The target is a copper(I)-binding protein from Actinomycetes, or possibly one domain of it. Its site is a group of strands and adjoining loops, where backbone hydrogen-bonding groups lie beside hydrophobic side chains. All structures and binding effects described here are computed predictions rather than measurements.

Target sequence: MASPVEAQLILCDAAQAESGKVHMLGAGWSFTTSPTAPHAVAVLMKVPWDRANQPLPLKLQLLDSDGKPVSISAPDGQAATIATEAQIEVGRPPGLAHGSMLDASFALNIPPLPLQPGRYEWRLSFAEQEYTAPFTVMPTGGRPAF

Starting design, a 66-residue minibinder: MSKKFKKQVLDNVSDDEFSGYEATLEKESDTTLVATYKNDYIKIRQIIEEPYITDDGEVFFPLLSI

Modelled complex:
């Protein structure tokens, strides 16, 4: 039985991966305004040693409150979902002990989205696991709590 | 696939010189590009389909940072 992958999603105002790490600005929010500002999904991921040097599938997608893919309309009238598919392959750094978990962190930067107010989630499917980062888009003119 | 879409993807995939990664872009079909990113730790192969272009002309797909 293959060892499981591990991941965690963090919503950020911005994120930049560098040297195997992710720099995060404005991390940790779960509500925003409409239309959404640009934002980022930081993915802090660990891959087990025995799954190194092989492609592992991943998919990031934006879902609405019903768990359905969010669809946006283009100026030409076509609809598009907000998703990306990829494969990730993780190497084994020289000198690292056999059986170590391998770092595979990265970020996905999201352009502004014309979302209606409501509840949403970014969902990452990675190998056999699923991870989510839920958020709420507030109506225009939202009031402060205090 | 439009020439504007290809150029915008290329510009976004071709990161700045201090990032420390390599990136290549290949056409897979009339509607699909494949971007491959590689650094000392990971290699990611991202499938990019021709998506919605916003009114201000920005290409609409998640931008990868590794």

The binder's third strand pairs with target Glu85, Gln87 and Glu89, and its fourth with target Ala107 and Asn109. Each mutant is compared with the working design, the best one so far.

The predicted effect of p.Phe61Pro with p.Pro62Ile is favorable. In the binder loop before the fourth strand, Ile62 keeps proline's contacts with target Thr84, Leu108 and Ile110 and adds Ala83 and Trp122. Pro61 only grazes the target. The branched isoleucine may fill this hydrophobic patch better, though the replacements share the credit. Both enter the working design.

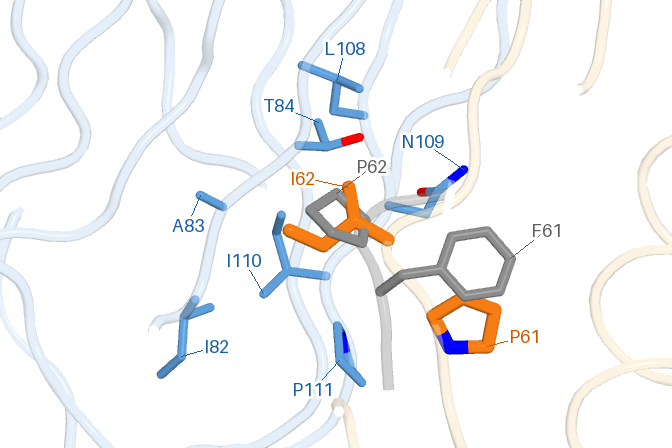
Replacements p.Pro62Ile and p.Phe61Pro near target Thr84, Leu108 and Ile110, with old side chains gray, new ones orange and target residues blue. The close-ups each come from a single predicted structure, whose polar contacts are dashed; the text follows the consensus of the predictions, so the two can differ.

With p.Pro51Thr and p.Leu64Ile applied, predicted binding is reduced. Binder loop residue Thr51 just brushes target Ala80, while Ile64, on the fourth strand, meets target Phe106 and Leu108 as leucine does. Binder Ile42 loses target Val90, but the contacts offer no clear cause.

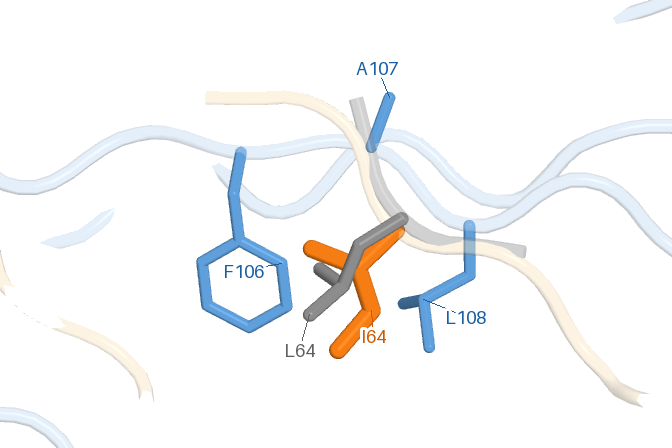
Replacement p.Leu64Ile beside target Phe106, Ala107 and Leu108.

The mutant with p.Phe18Lys and p.Gln46His is predicted to bind better than the working design. Binder position 18, in the helix, has no lasting target contact with either side chain. On the third strand, His46 preserves glutamine's hydrogen bond to target Thr84. A more rigid ring might hold that bond better, but its contribution is not isolated. Both replacements carry forward.

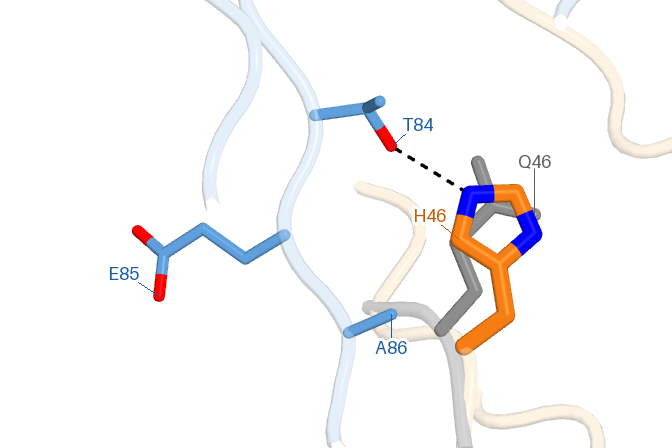
Replacement p.Gln46His beside target Thr84, Glu85 and Ala86.

Next come p.Phe60Glu and p.Ile62Leu, and the computed outcome is a decline. Binder Glu60 keeps target Pro111 but loses Pro112, and Leu62 gives up target Leu108. A charge beside the prolines could be costly, as could the shifted branch point at 62.

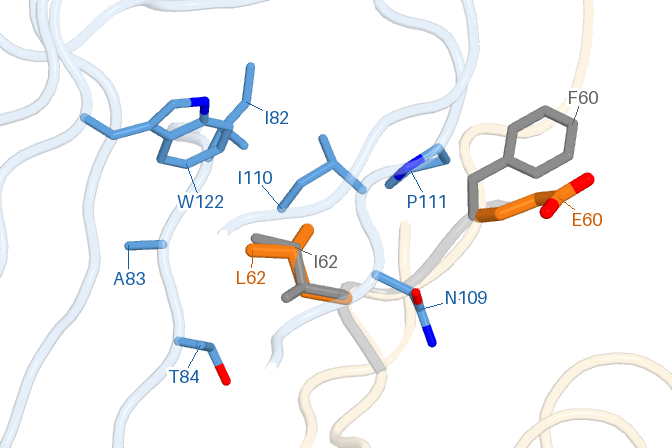
Replacements p.Ile62Leu and p.Phe60Glu near target Thr84, Ile110, Pro111 and Trp122.

Together, p.Ile42Met and p.Ile66Asp are predicted to be about neutral for binding. On the third strand, Met42 rests against target Ala104, which isoleucine only skims. The binder's terminal Asp66 gains a backbone hydrogen bond to target Gln16, while Leu64 loses target Leu108. These shifts may offset each other, and the working design stands.

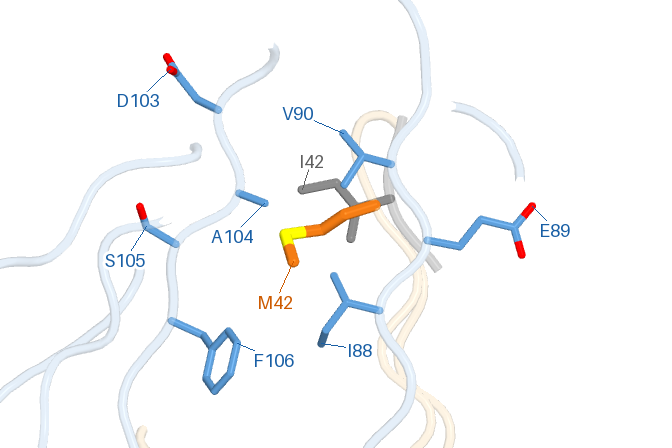
Replacement p.Ile42Met near target Val90, Ala104 and Phe106.

For p.Phe60Tyr with p.Leu63Phe, the modelled effect is essentially null. Binder Tyr60 covers target Pro111 and Pro112 as phenylalanine does, and Phe63 retains the fourth strand's backbone bond to target Asn109. Both replacements preserve a largely nonpolar surface, which may explain the tolerance. Neither is kept.

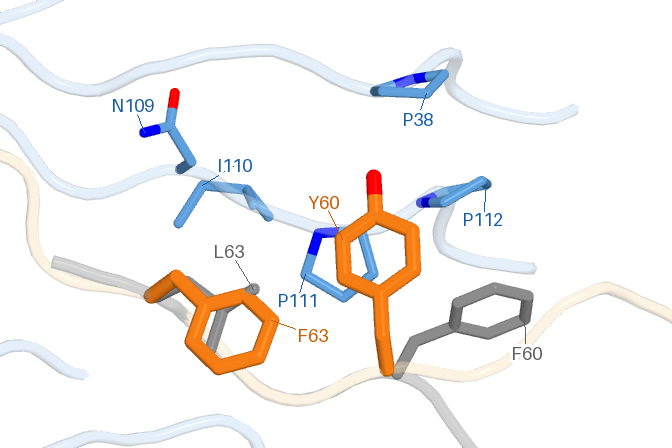
Replacements p.Phe60Tyr and p.Leu63Phe near target Asn109, Pro111 and Pro112.

With p.Arg45Lys and p.His46Leu applied, binding is expected to fall sharply. Binder Lys45 conserves both the positive charge and the backbone pairing with target Gln87. Leu46 touches target Ala86 but cannot make histidine's side-chain hydrogen bond to Thr84. Leaving that hydroxyl without its partner is the likelier cause.

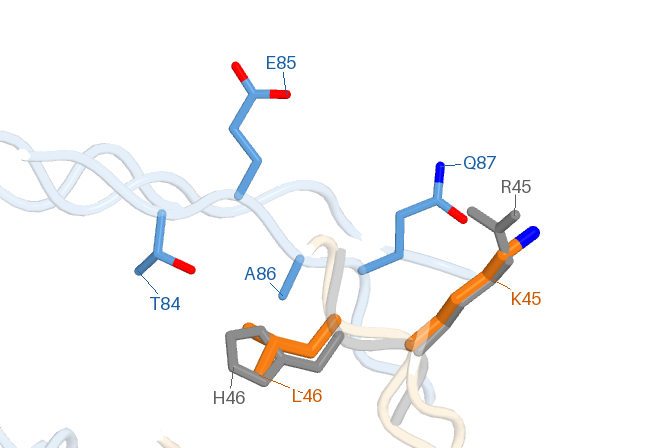
Replacements p.Arg45Lys and p.His46Leu beside target Thr84, Ala86 and Gln87.

Predicted binding for p.Leu63Asn with p.Leu64Trp is far worse than for the working design. Binder Asn63 still pairs with target Asn109, and Trp64 adds target Leu58 and Ala86 to Phe106 and Leu108. Despite its wider reach, the indole may crowd a space suited to leucine. Asparagine, which generally favors strands less, may also contribute.

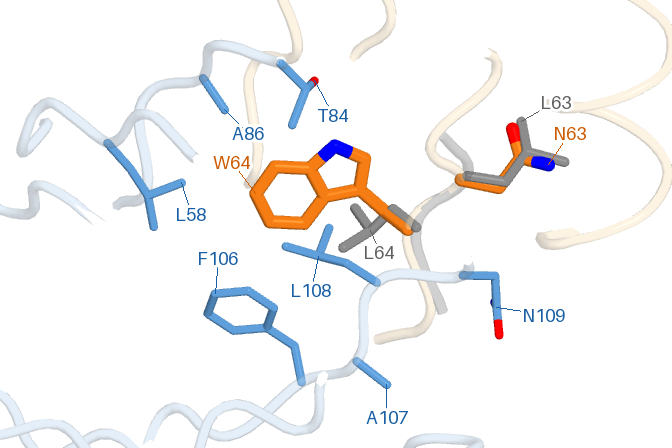
Replacements p.Leu64Trp and p.Leu63Asn near target Leu58, Ala86, Phe106 and Leu108.

The binder next receives p.Asp16Ile and p.Ile44Val, and the computed outcome is an improvement. Its helix position 16 makes no sustained target contact before or after. On the third strand, Val44 keeps isoleucine's contact with target Ile88, and binder Ile42 regains target Val90. The smaller side chain may let the strands settle together, although an indirect helix effect is possible. Both join the working design.

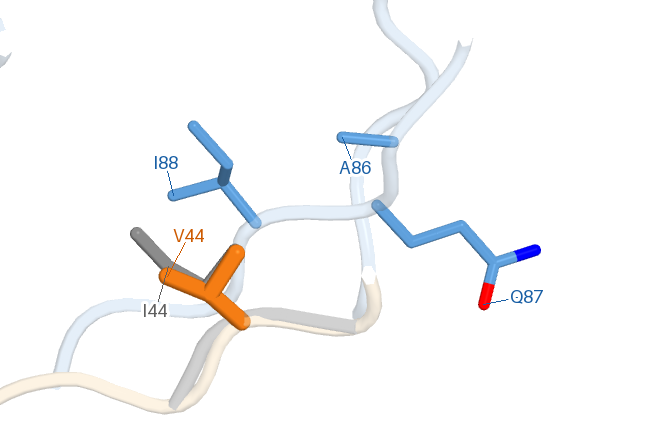
Replacement p.Ile44Val beside target Ala86, Gln87 and Ile88.

Combining p.Leu63His and p.Ser65Tyr is a predicted loss for binding. Both fourth-strand residues keep their backbone pairing. Binder Tyr65 leans on target Gln16 but lacks serine's hydrogen bond to the Ala17 backbone and its packing against Ala107. The ring may be too bulky here, or position 63 may miss its hydrophobic side chain.

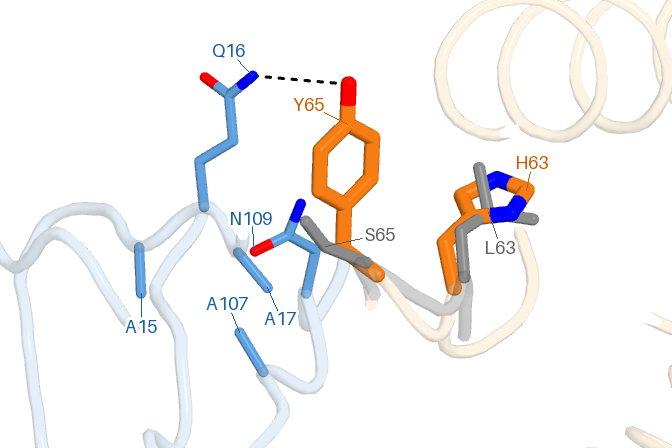
Replacements p.Ser65Tyr and p.Leu63His near target Gln16, Ala17, Ala107 and Asn109.

The expected effect of p.Arg45Trp with p.Ile66Val is negligible. Binder Trp45 retains the backbone bond to target Gln87 and spreads over Pro55, Gln87 and Glu89, while Val66 remains peripheral. Added coverage of this partly polar surface apparently brings little, and neither replacement is adopted.

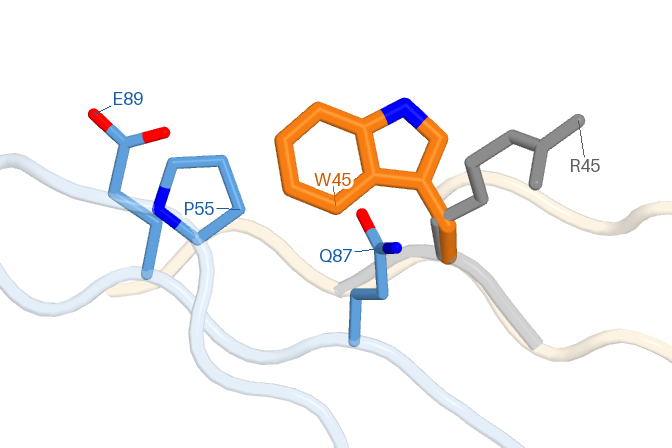
Replacement p.Arg45Trp near target Pro55, Gln87 and Glu89.

With p.Val44Leu and p.Phe60Ile applied, modelled binding is roughly maintained. Binder Leu44 reaches target Ala86 as well as Ile88, whereas Ile60 holds target Pro111 but loses Pro112. Both positions seem to accept other hydrophobic shapes, unless a gain masks a loss. The working design is unchanged.

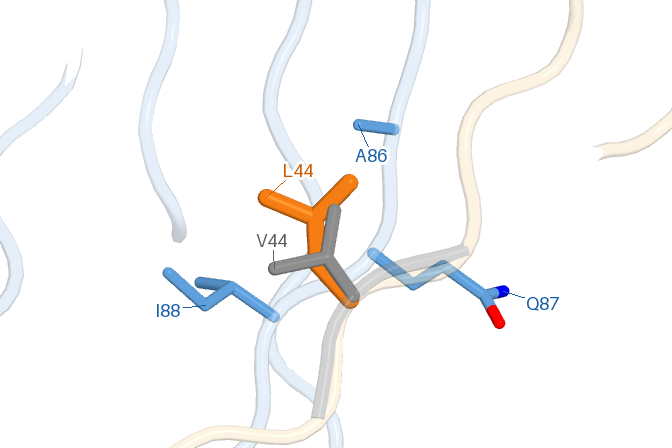
Replacement p.Val44Leu beside target Ala86, Gln87 and Ile88.

The mutant with p.Val44Gln and p.Phe60Leu is predicted to bind worse than the working design. Binder Gln44 still lies against target Ile88, and Leu60 loses target Pro112 just as Ile60 does. Suspicion therefore falls on glutamine, whose polar amide is a poor match for a hydrophobic neighbor.

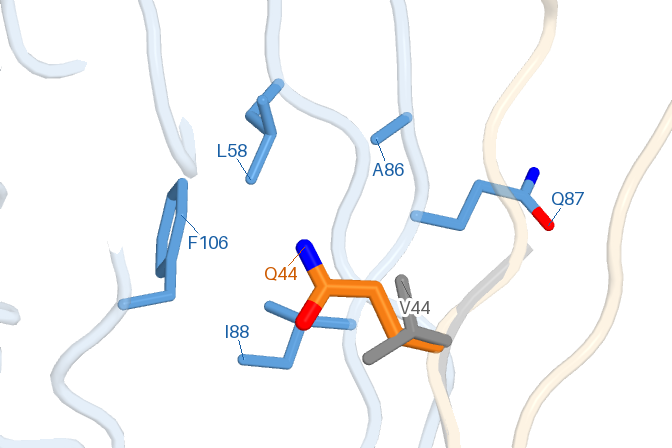
Replacement p.Val44Gln near target Leu58, Ile88 and Phe106.

Making p.Ile47Met and p.Ser65Asp produces no clear change in computed binding. On the third strand, Met47 keeps the contacts with target Glu85 and Ala86 but drops a backbone hydrogen bond to Thr84. Binder Asp65, short and polar like serine, still bonds to the backbone of target Ala17. The preserved chemistry may explain the tie, and neither is retained.

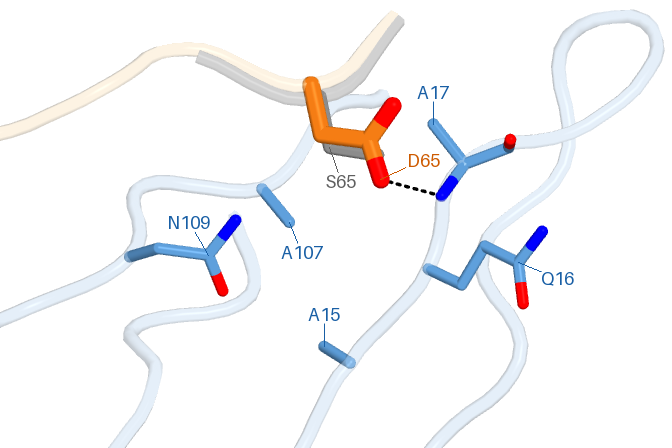
Replacement p.Ser65Asp near target Gln16, Ala17 and Ala107.

The pair p.Phe60Ala and p.Ser65Ile is modelled as roughly neutral for binding. Binder Ala60 touches only target Pro111. Ile65 trades the hydrogen bond to target Ala17 for packing along Ala15, Gln16, Ala17 and Asn109. Neither the ring at 60 nor that bond appears essential, though the new packing may compensate. The working design stays.

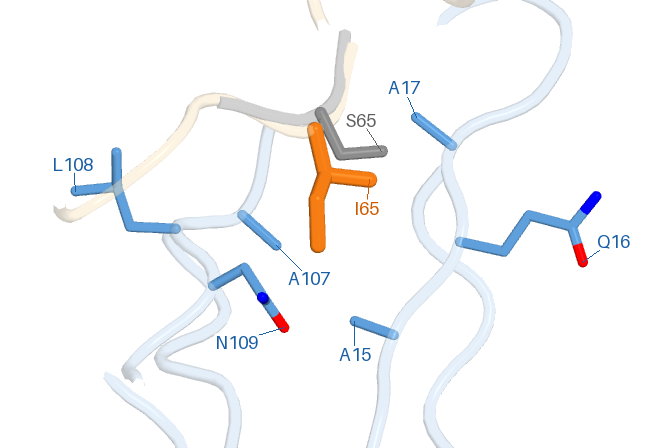
Replacement p.Ser65Ile near target Ala15, Gln16, Ala17 and Asn109.

The predicted effect of p.Pro61Ile with p.Ser65Met is unfavorable. Binder Ile61 is as marginal to the interface as proline. Met65 meets target Ala107 and Asn109, but has neither serine's bond to Ala17 nor isoleucine's packing there. That gap may matter, as may losing proline's restraint on the binder loop.

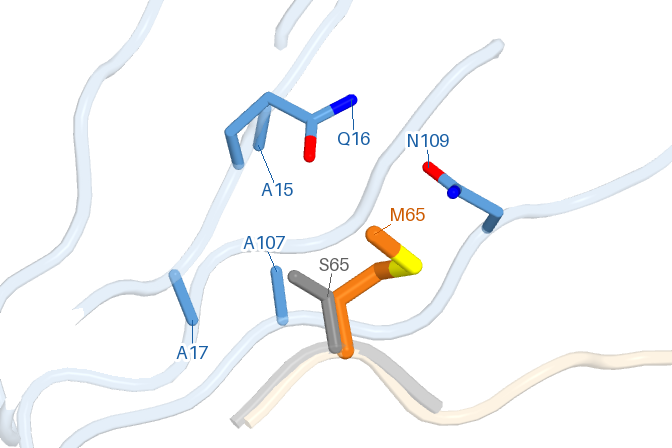
Replacement p.Ser65Met near target Ala17, Ala107 and Asn109.

With p.Tyr41Phe and p.Tyr52Phe applied to two binder loops, predicted binding is about the same. Phe41 keeps the backbone bond to target Gly91 and the contact with Pro93. Phe52 loses target Ile72, Pro114 and a hydrogen bond to the Pro112 backbone, settling against Ala74 instead. Both hydroxyls seem dispensable, but the mutant is not adopted.

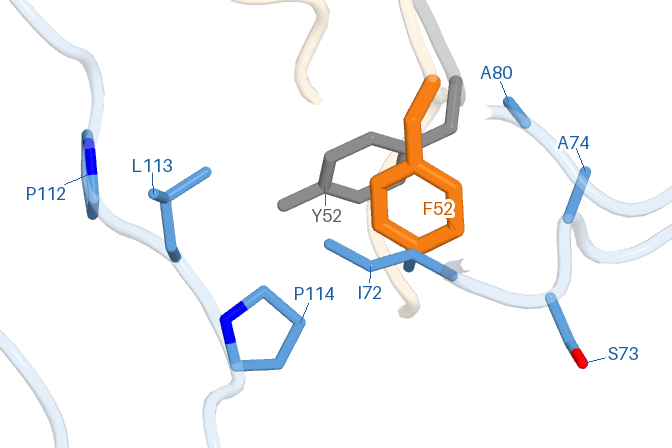
Replacement p.Tyr52Phe near target Ile72, Ala74, Pro112 and Pro114.

Binding for p.Ile47Asn with p.Leu63Ala is expected to be worse than for the working design. Both binder residues stay paired with the target's strands, but Asn47 loses the packing on target Glu85 and Ala86 and the backbone bond to Thr84. Methionine keeps that packing, suggesting that nonpolar bulk helps at 47. Trimming position 63 could also weaken its strand.

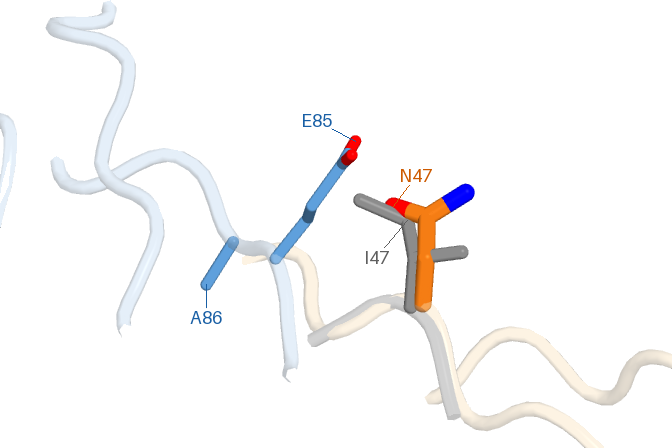
Replacement p.Ile47Asn beside target Glu85 and Ala86.

With p.Tyr41Pro and p.Ile62Phe, the computed outcome is a decline. Binder Pro41 retains the bond to target Gly91 but loses Pro93, and neighboring Ile42 loses target Ile88. Phe62 adds target Ile82 but, like Leu62, misses Leu108. That recurring loss suggests isoleucine fits the patch better, though proline at 41 may share the cost.

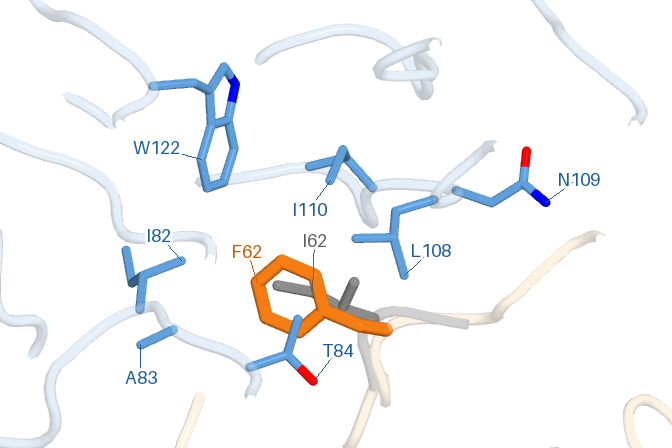
Replacement p.Ile62Phe near target Ile82, Thr84, Leu108 and Trp122.

The best design overall carries p.Asp16Ile, p.Phe18Lys, p.Ile44Val, p.Gln46His, p.Phe61Pro and p.Pro62Ile. It is predicted to bind far better than the starting design, with a confidently modelled interface.

Final sequence: MSKKFKKQVLDNVSDIEKSGYEATLEKESDTTLVATYKNDYIKVRHIIEEPYITDDGEVFPILLSI

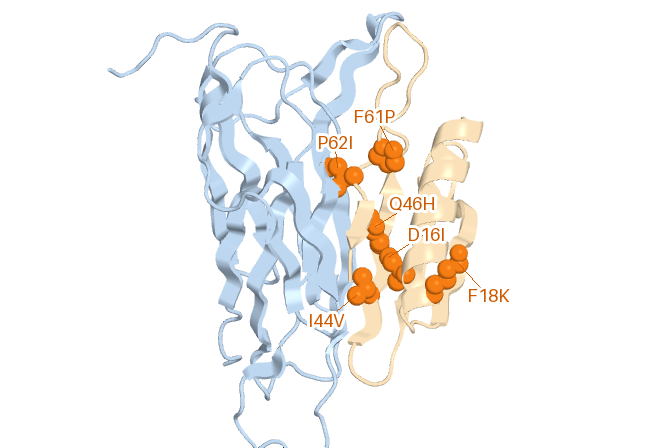
The final complex, with the target pale blue, the binder pale orange and side chains that differ from the start as orange spheres.

For this target, the predictions favor two paired binder strands: residues 41 to 47 along target Gly91 to Glu85, and residues 63 to 65 along target Asn109 to Ala107. They favor moderately sized hydrophobic side chains alongside, with binder Ile42 and Val44 against target Ile88, Ile47 against Glu85 and Ala86, Leu64 against Phe106 and Leu108, and Ile62 in the patch formed by Thr84, Leu108, Ile110 and Trp122. Binder position 46 appears to need a hydrogen-bonding partner for target Thr84, such as histidine. Position 63 does best with leucine or phenylalanine, and 65 with serine, aspartate or isoleucine. Aromatic rings suit binder positions 41 and 52, while 45, 60 and 66 look more permissive.

The predictions argue most strongly against the mutants containing binder Leu46 or Trp64. They also disfavor polar residues at 44, 47 and 63, alanine at 63, isoleucine at 64, leucine or phenylalanine at 62, and tyrosine or methionine at 65. Because every replacement comes paired with another, these preferences remain inferences, but together they favor intact strand pairing and well-fitted side chains over added bulk.